# Side-Chain Swaps Across a Nanobody Interface on an SCP Domain-Containing Protein

The target was an SCP domain-containing protein, and the binder was a 115-residue nanobody (VHH).

Target sequence: MNAERGKAGCQALTLNPTLTKAAQAHSEDMAAHQNMSHTGSDGSSPGDRITRAGYTWSSYGENVAYGYGTAEQVMAAWMSSPGHRANILNCGFQEIGVGLAQPGSYWTQDFGTAR

Starting binder sequence: EVQLVESGGGLVQAGESLRLSCAASGSSSSIFLMGWYRQPPGKQREGVAAIIFFDITSYAESVKGRFAISKANAKNTVYLQMNSLRPEDTAVYYCKVRTSRGEYWGQGTQVTVSS

Computed backbone of the complex, before any changes:
């Protein structure tokens, strides 16, 4: 991930435990309902979820996927999708959280820039 | 099921270095996060360092600039390079991984730093 951002001239992302908490919870929610969506089962947006986890953001983004068994597979899929790739290559983001849950291998990336 | 084997612990003097390793085997292809925790004598286990997607890292404030986490892609092995060790770094160090099916912990390796 950071290698691809480096090729685009972006700063490296760092792993944030608060964003990871939000991403993991959303992956678990998607897996529990077998429904891939940026909208949580409670109607929450990605911004709502990362705020509830305690992240004070100035910007955010989210990528979701399901059905990929490895990090390499899901990264290749996201990089081949222009909308998902745009989040990964957005030089304005500073931090990332990642979640993965079963059944169905539901992945979440939550990107953020702290206020 | 994932099996974790830590190595590299020992007794060293303050200011010296150690390199811990943790080798993952078994159903390890879904590992997306690997990290190190430590439990100082008489204290709760605390996070030290984590790595996700091969190149995204985080560190506890007390170890930033002294410790470095890395992953050997071909071996599903994570390393913790510990430089400028201090007596307060004395702890049992545990490897942790996250997979799509949950978290797995190693048995721990003792690091003792004498003054």
């Amino acid at each position: 991930m950071n290698a691809e951002r480096g090729k685009a001239g972006c700063q490296a992302l760092t792993l944030n435990p608060t964003l990871t908490k939000a991403a993991q919870a959303h992956s678990e929610d998607m897996a529990a309902h077998q429904n891939m969506s940026h909208t949580g089962s409670d109607g929450s947006s990605p911004g709502d979820r990362i705020t509830r986890a305690g992240y004070t953001w100035s910007s955010y983004g989210e990528n979701v996927a399901y059905g990929y068994g490895t990090a390499e597979q899901v990264m290749a899929a996201w990089m081949s999708s222009p909308g998902h790739r745009a989040n990964i290559l957005n030089c304005g983001f500073q931090e990332i959280g990642v979640g993965l849950a079963q059944p169905g291998s539901y992945w979440t990336q939550d990107f953020g820039t702290a206020r | 099921e994932v099996q974790l084997v830590e190595s590299g612990g020992g007794l060293v003097q303050a200011g010296e270095s150690l390199r811990l390793s943790c080798a993952a085997s078994g159903s390890s292809s879904s590992i997306f996060l690997m990290g190190w925790y430590r439990q100082p004598p008489g204290k709760q286990r605390e996070g030290v360092a984590a790595i996700i997607f091969f190149d995204i890292t985080s560190y506890a404030e007390s170890v930033k600039g002294r410790f470095a986490i890395s992953k050997a892609n071909a071996k599903n092995t994570v390393y913790l390079q510990m430089n400028s060790l201090r007596p307060e770094d004395t702890a049992v160090y545990y490897c942790k991984v996250r997979t799509s099916r949950g978290e797995y912990w190693g048995q721990g390796t003792q690091v003792t730093v004498s003054s």

Every statement about binding here rests on a computed interface prediction, and the structures are modelled too; nothing was measured. Residues are numbered sequentially along each chain, not by an antibody scheme.

The site on the target combined three surfaces. One was helical, with T20 and Q24 on one side and A71, E72, V74, M75 and W78 on the other. The second was a group of strand residues, I96, V98, L100, W107 and Q109. The third was the loop residues M1, L13, T14 and L15. Much of this surface was greasy, with polar groups around it.

The starting nanobody met it mainly through CDR2. Binder I52 lay against target L15 and V98, F53 against A71, M75, V98 and W107, F54 against E72, and I56 against M1, T14, L15 and I96. Binder D55 hydrogen-bonded to the backbone of M1, N2 and A3, T57 shared a backbone-to-backbone hydrogen bond with L15, and S58 also touched L15. From CDR1, F32 contacted V98, L100 and W107. From CDR3, S100 contacted L100 and Q102 and hydrogen-bonded to Q102.

Each step below made one or more swaps in the incumbent, the best design up to that point.

Step 1. The swaps were F32->Y in CDR1 and R98->E in CDR3. F32 sat against target V98, L100 and W107, while R98 made only slight contact with T20 and Q24. The pair scored below the incumbent, which was kept. The model gave no reliable placement for the new side chains, so their contacts cannot be read. One swap added a hydroxyl to an aromatic ring beside greasy residues and the other reversed a charge; either could have contributed.

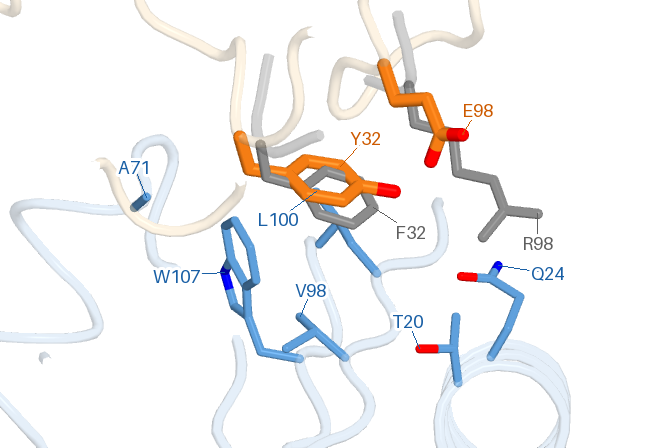
Close-up of F32->Y and R98->E, with the old side chains in gray, the new ones in orange, and target residues T20, Q24, A71, V98, L100 and W107 in blue. Only one of the repeated predictions is pictured each time, with dashes for its possible hydrogen bonds; the text follows the consensus of the predictions, so the two can differ.

Step 2. Two neighbors in CDR2 changed together, F54->L and D55->N. F54 rested on target E72, and the D55 side chain hydrogen-bonded to the backbone of M1, N2 and A3. Predicted binding was weaker, and the incumbent stayed. Again the modelled interface was too uncertain to show what replaced the old contacts. Asparagine is similar in size to aspartate but lacks its negative charge, which may have mattered at the start of the target chain, though the loss of the F54 ring is not ruled out.

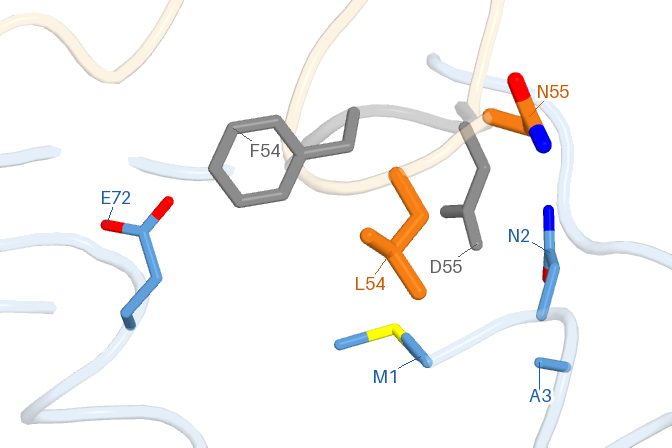
Close-up of F54->L and D55->N, with target residues M1, N2, A3 and E72.

Step 3. S30->M in CDR1 was combined with S58->P in CDR2. S30 only grazed target G69 and L100, whereas S58 sat on L15. This combination was expected to hurt binding, and it was not carried forward. No dependable contacts could be assigned to either new residue. Proline restricts the backbone, and methionine is much bulkier than serine, but the result does not say which was at fault.

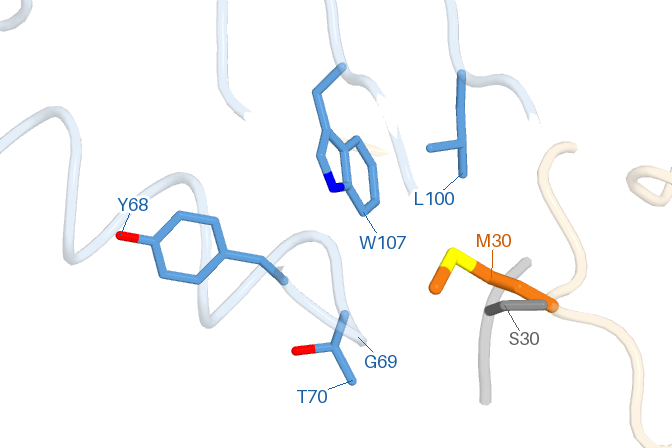
Close-up of S30->M, with target residues Y68, G69, T70, L100 and W107.

Step 4. I52->A in CDR2 and S100->D in CDR3 were introduced together. I52 touched target L15 and V98; S100 touched L100 and Q102 and hydrogen-bonded to Q102. The double swap scored above the incumbent and replaced it. A52 kept L15 but lost V98, and D100 kept only Q102. Elsewhere, binder F32 gained Q24 and lost W107, F54 exchanged E72 for M1 and V74, and D55 lost its backbone hydrogen bond to N2. The smaller alanine may have let the neighboring rings settle differently, but the credit cannot be divided between the two swaps.

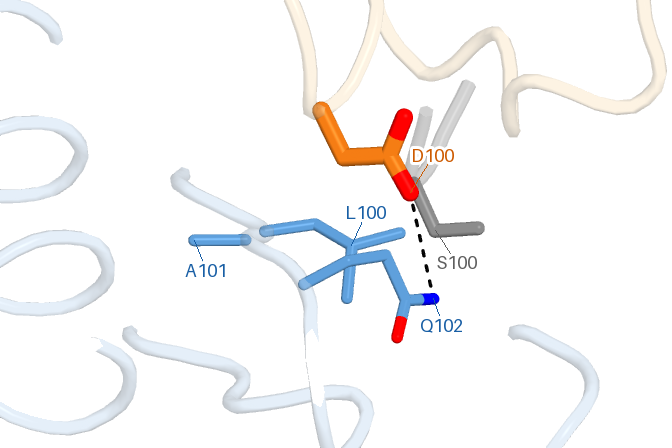
Close-up of S100->D, with target residues L100, A101 and Q102.

Step 5. Next came S58->T in CDR2 with D100->K in CDR3. S58 lay on target L15, and D100 on Q102. Predicted binding fell below that of the incumbent, so D100 and S58 were retained. T58 still met L15, but K100 only brushed Q102, and contacts from F53 to A71 and from F54 to M1 disappeared. Reversing the charge at position 100 is a plausible cause, although the threonine changed at the same time.

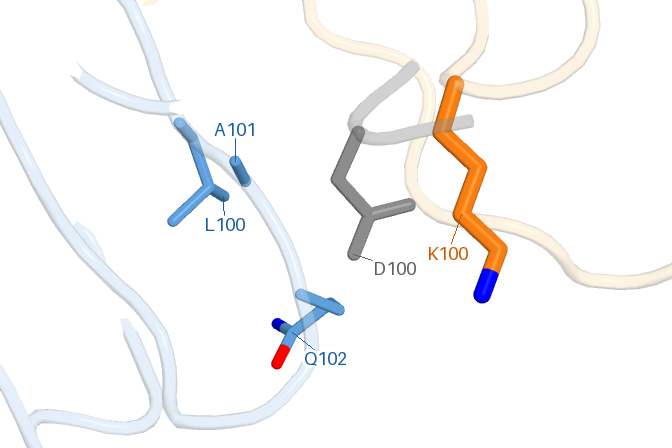
Close-up of D100->K, with target residues L100, A101 and Q102.

Step 6. A single swap, D100->M, put a greasy side chain where the charged one had touched target Q102. The score was essentially level, and the incumbent was kept. M100 reached L100 and A101 as well as Q102. The added nonpolar contact may have been offset by the loss of a charged group at a partly polar edge.

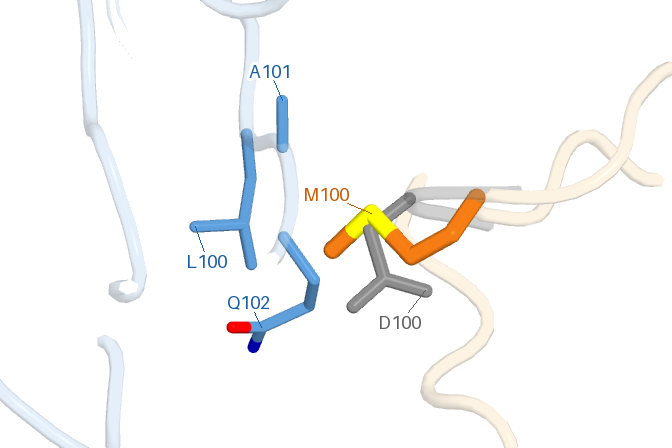
Close-up of D100->M, with target residues L100, A101 and Q102.

Step 7. F54->Y, also made alone, altered a CDR2 ring that in the incumbent contacted target M1, A71, V74, M75, W78 and Q109. It neither helped nor hurt appreciably, and F54 remained. Y54 made only light contact with E72. The contacts do not explain why so large a loss was predicted to cost so little.

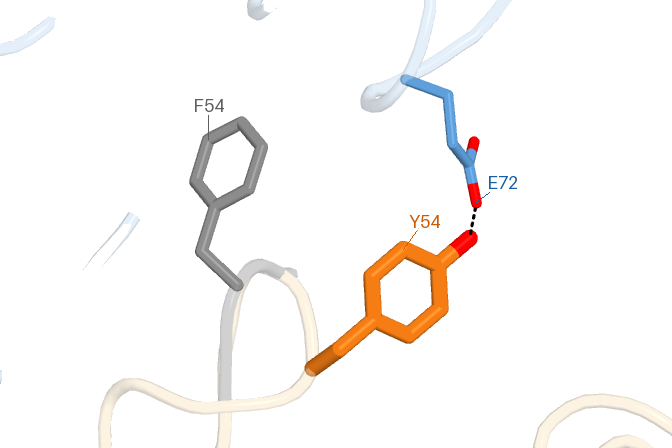
Close-up of F54->Y, with the old binder laid onto the new pose and target residue E72 shown.

Step 8. T57->S and S58->W were adjacent swaps in CDR2. T57 shared its backbone-to-backbone hydrogen bond with target L15, and S58 lay on the same residue. Together they scored about the same as the incumbent, which was not replaced. S57 preserved the hydrogen bond, as expected for an interaction that does not use the side chain. W58 touched L15 and added P17, yet this extra contact brought no clear predicted gain.

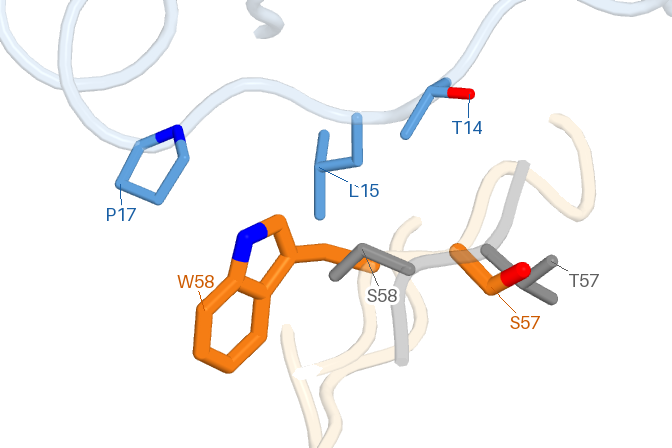
Close-up of T57->S and S58->W, with target residues T14, L15 and P17.

Step 9. S30->G in CDR1 and R101->D in CDR3 replaced two residues that each made only marginal contact with the target, S30 near L100 and Q102 and R101 near Q102. Predicted binding was nearly unchanged, and neither swap was adopted. G30 and D101 had no lasting contact, while binder R98 formed a salt bridge with target E28. The small effect fits the slight role of both original side chains.

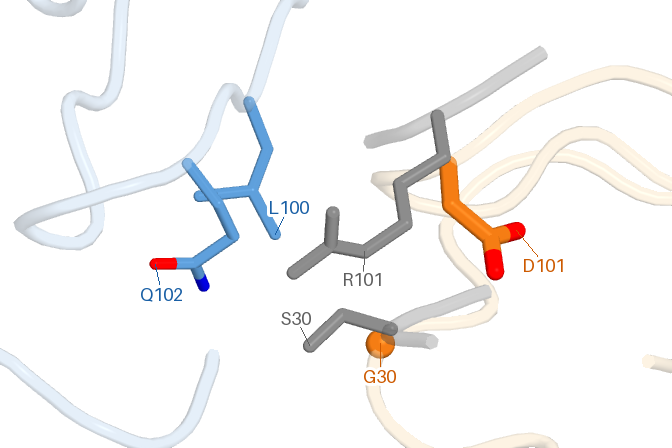
Close-up of S30->G and R101->D, with target residues L100 and Q102.

Step 10. Both CDR2 phenylalanines were swapped, F53->I and F54->T. F53 touched target A71 and W107; F54 covered M1, A71, V74, M75, W78 and Q109. The design scored below the incumbent and was dropped. I53 held A71 and picked up V98 but lost W107, T54 merely grazed M1, and binder F32 lost Q24. Replacing two aromatic rings with smaller side chains probably left the greasy surface less well covered, though the two losses cannot be separated.

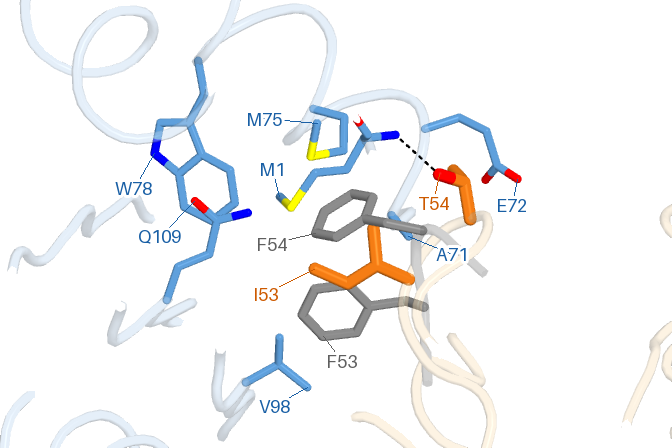
Close-up of F53->I and F54->T, with target residues M1, A71, E72, M75, W78, V98 and Q109.

Step 11. S30->N in CDR1 was paired with F54->L in CDR2. S30 was near target L100 and Q102 without firm contact, and F54 had the same broad set of contacts as before. The result was a near tie, so the incumbent continued unchanged. N30 hydrogen-bonded to the backbone of G69 and touched T70, L100 and W107, whereas L54 only skimmed E72. F32 gained W107 but lost Q24, F53 gained M75, and D55 gained M1. New contacts around N30 may have compensated for those lost at position 54.

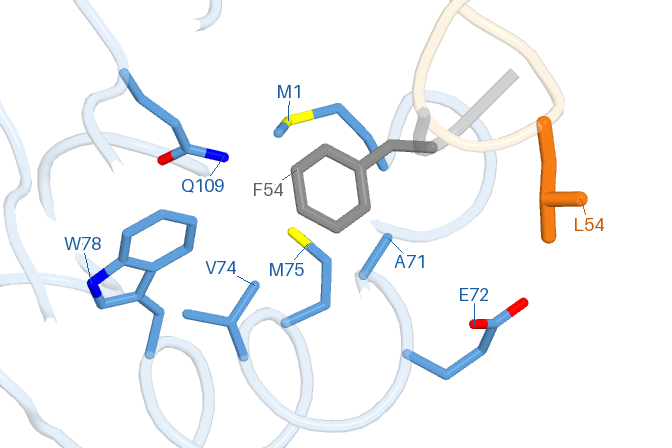
Close-up of F54->L, with target residues M1, A71, E72, V74, M75, W78 and Q109.

Step 12. F32->Y returned in CDR1, this time with I56->V in CDR2. F32 now touched target Q24, V98 and L100, and I56 touched M1, T14, L15 and I96. Predicted binding was stronger, and both swaps entered the incumbent. Y32 met T20 and Q24, V56 kept L15 and I96, and D100 lost Q102. A hydroxyl-bearing ring suits polar T20 and Q24, but the shorter valine may also have helped.

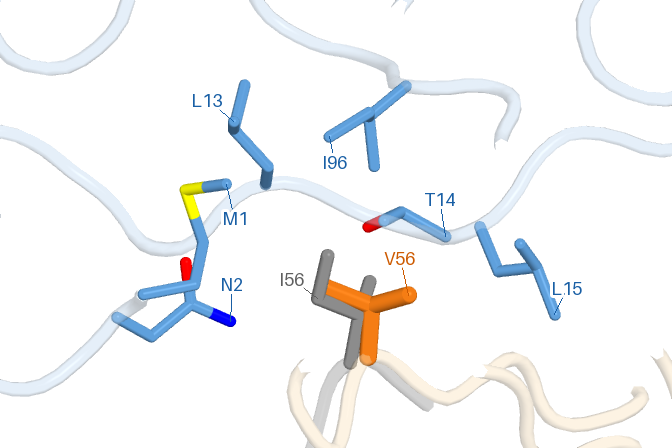
Close-up of I56->V, with target residues M1, N2, L13, T14, L15 and I96.

Step 13. D100->S removed a negative charge from CDR3, where D100 now lay against target E28. No meaningful change in score followed, and D100 was kept. S100 came only loosely near Q24 and E28. Relieving the closeness of two acidic groups might have been expected to help, but any benefit was apparently balanced by lost contact.

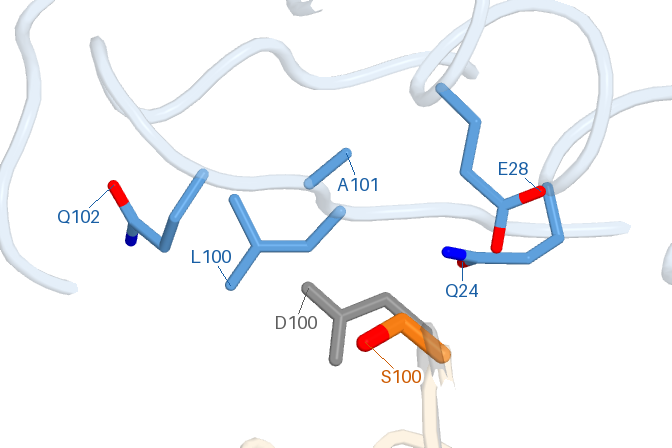
Close-up of D100->S, with target residues Q24, E28, L100, A101 and Q102.

Step 14. Y32->H was a lone swap in CDR1, at a ring touching target T20 and Q24. It scored above the incumbent and became part of it. H32 contacted L100 instead. A smaller aromatic ring with some polar character may fit this mixed surface better, and here the predicted gain belongs to one swap.

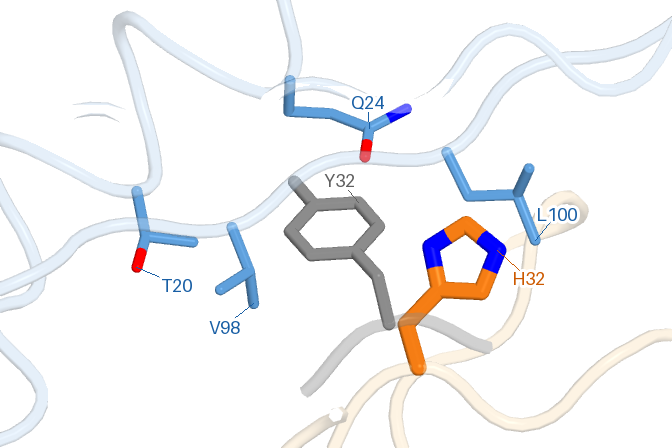
Close-up of Y32->H, with target residues T20, Q24, V98 and L100.

Step 15. H32->R tested a longer, positively charged side chain at the position that touched target L100. The swap was expected to hurt binding severely, and H32 was retained. R32 made only faint contact with Q24 and E28, and the whole binding pose shifted. Even with acidic E28 nearby, a long charged chain probably could not replace a compact ring beside L100.

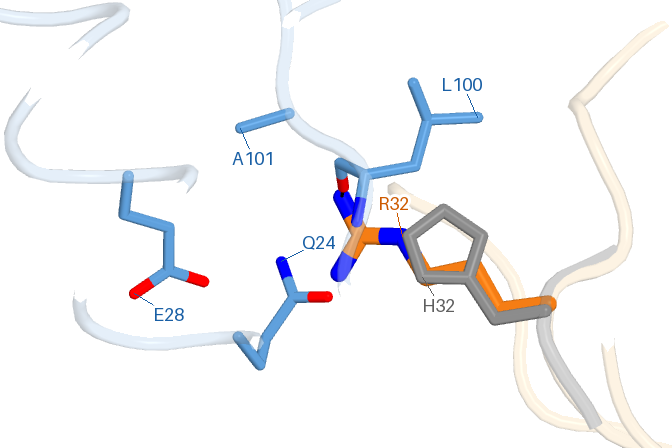
Close-up of H32->R, with target residues Q24, E28, L100 and A101.

Step 16. L33->E, another single CDR1 swap, replaced a greasy residue that barely reached target L15. The new design scored above the incumbent and took its place. E33 lay more firmly against L15. Contact with a greasy leucine does not by itself explain why an acidic side chain was favored.

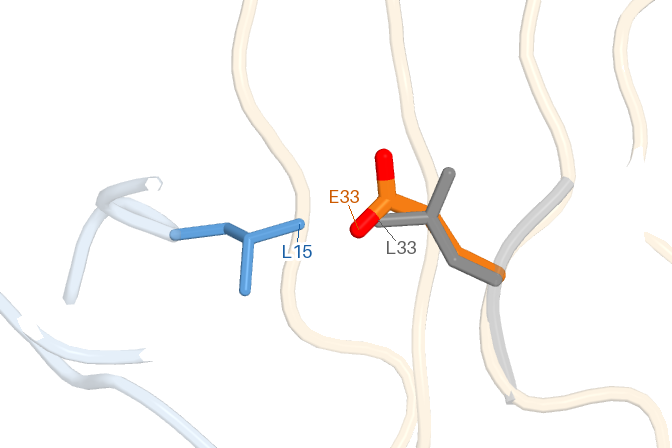
Close-up of L33->E, with target residue L15.

The product of step 16 was the overall best design, predicted to bind far better than the starting nanobody. It differed from the start by F32->H, L33->E, I52->A, I56->V and S100->D.

Final binder sequence: EVQLVESGGGLVQAGESLRLSCAASGSSSSIHEMGWYRQPPGKQREGVAAIAFFDVTSYAESVKGRFAISKANAKNTVYLQMNSLRPEDTAVYYCKVRTDRGEYWGQGTQVTVSS

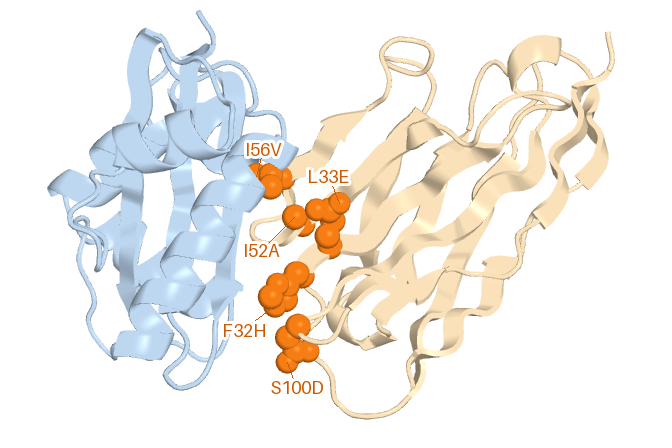
The whole final complex, with the target in pale blue, the binder in pale orange, and the side chains that differ from the start as orange spheres.

What the predictions favor for this target is a CDR2 that covers the greasy surface, flanked by a carefully chosen CDR1. In the final model, F53 spanned target A71, V98, L100 and W107, while F54 reached A71, V74, M75, W78, V98, W107 and Q109. Large nonpolar side chains suit both positions, and shrinking both together was unfavorable. Position 54 alone was more forgiving: tyrosine held level, as did leucine alongside S30->N.

Near L15, small or medium side chains served well. A52 and V56 each arrived with another swap, so their separate value is unproven. T57 contributed through its backbone, and serine there was tolerated. S58 was adequate; tryptophan beside T57->S added contact without a predicted gain, and proline was part of a losing pair.

Position 32 called for a compact aromatic ring, with histidine favored over tyrosine and arginine strongly disfavored. Glutamate at position 33 was favored on its own, for reasons the contacts leave open. At position 100, aspartate, serine and methionine scored alike in the contexts tested, while lysine appeared only in a losing pair. D55 deserves caution: its swap to asparagine came in a losing pair, yet its early hydrogen bonds were not among the final design's main contacts.

The broader lesson is that more contact did not reliably mean stronger predicted binding. The predictions favor keeping the CDR2 rings, fitting modest side chains around L15, and avoiding a long positive charge at position 32.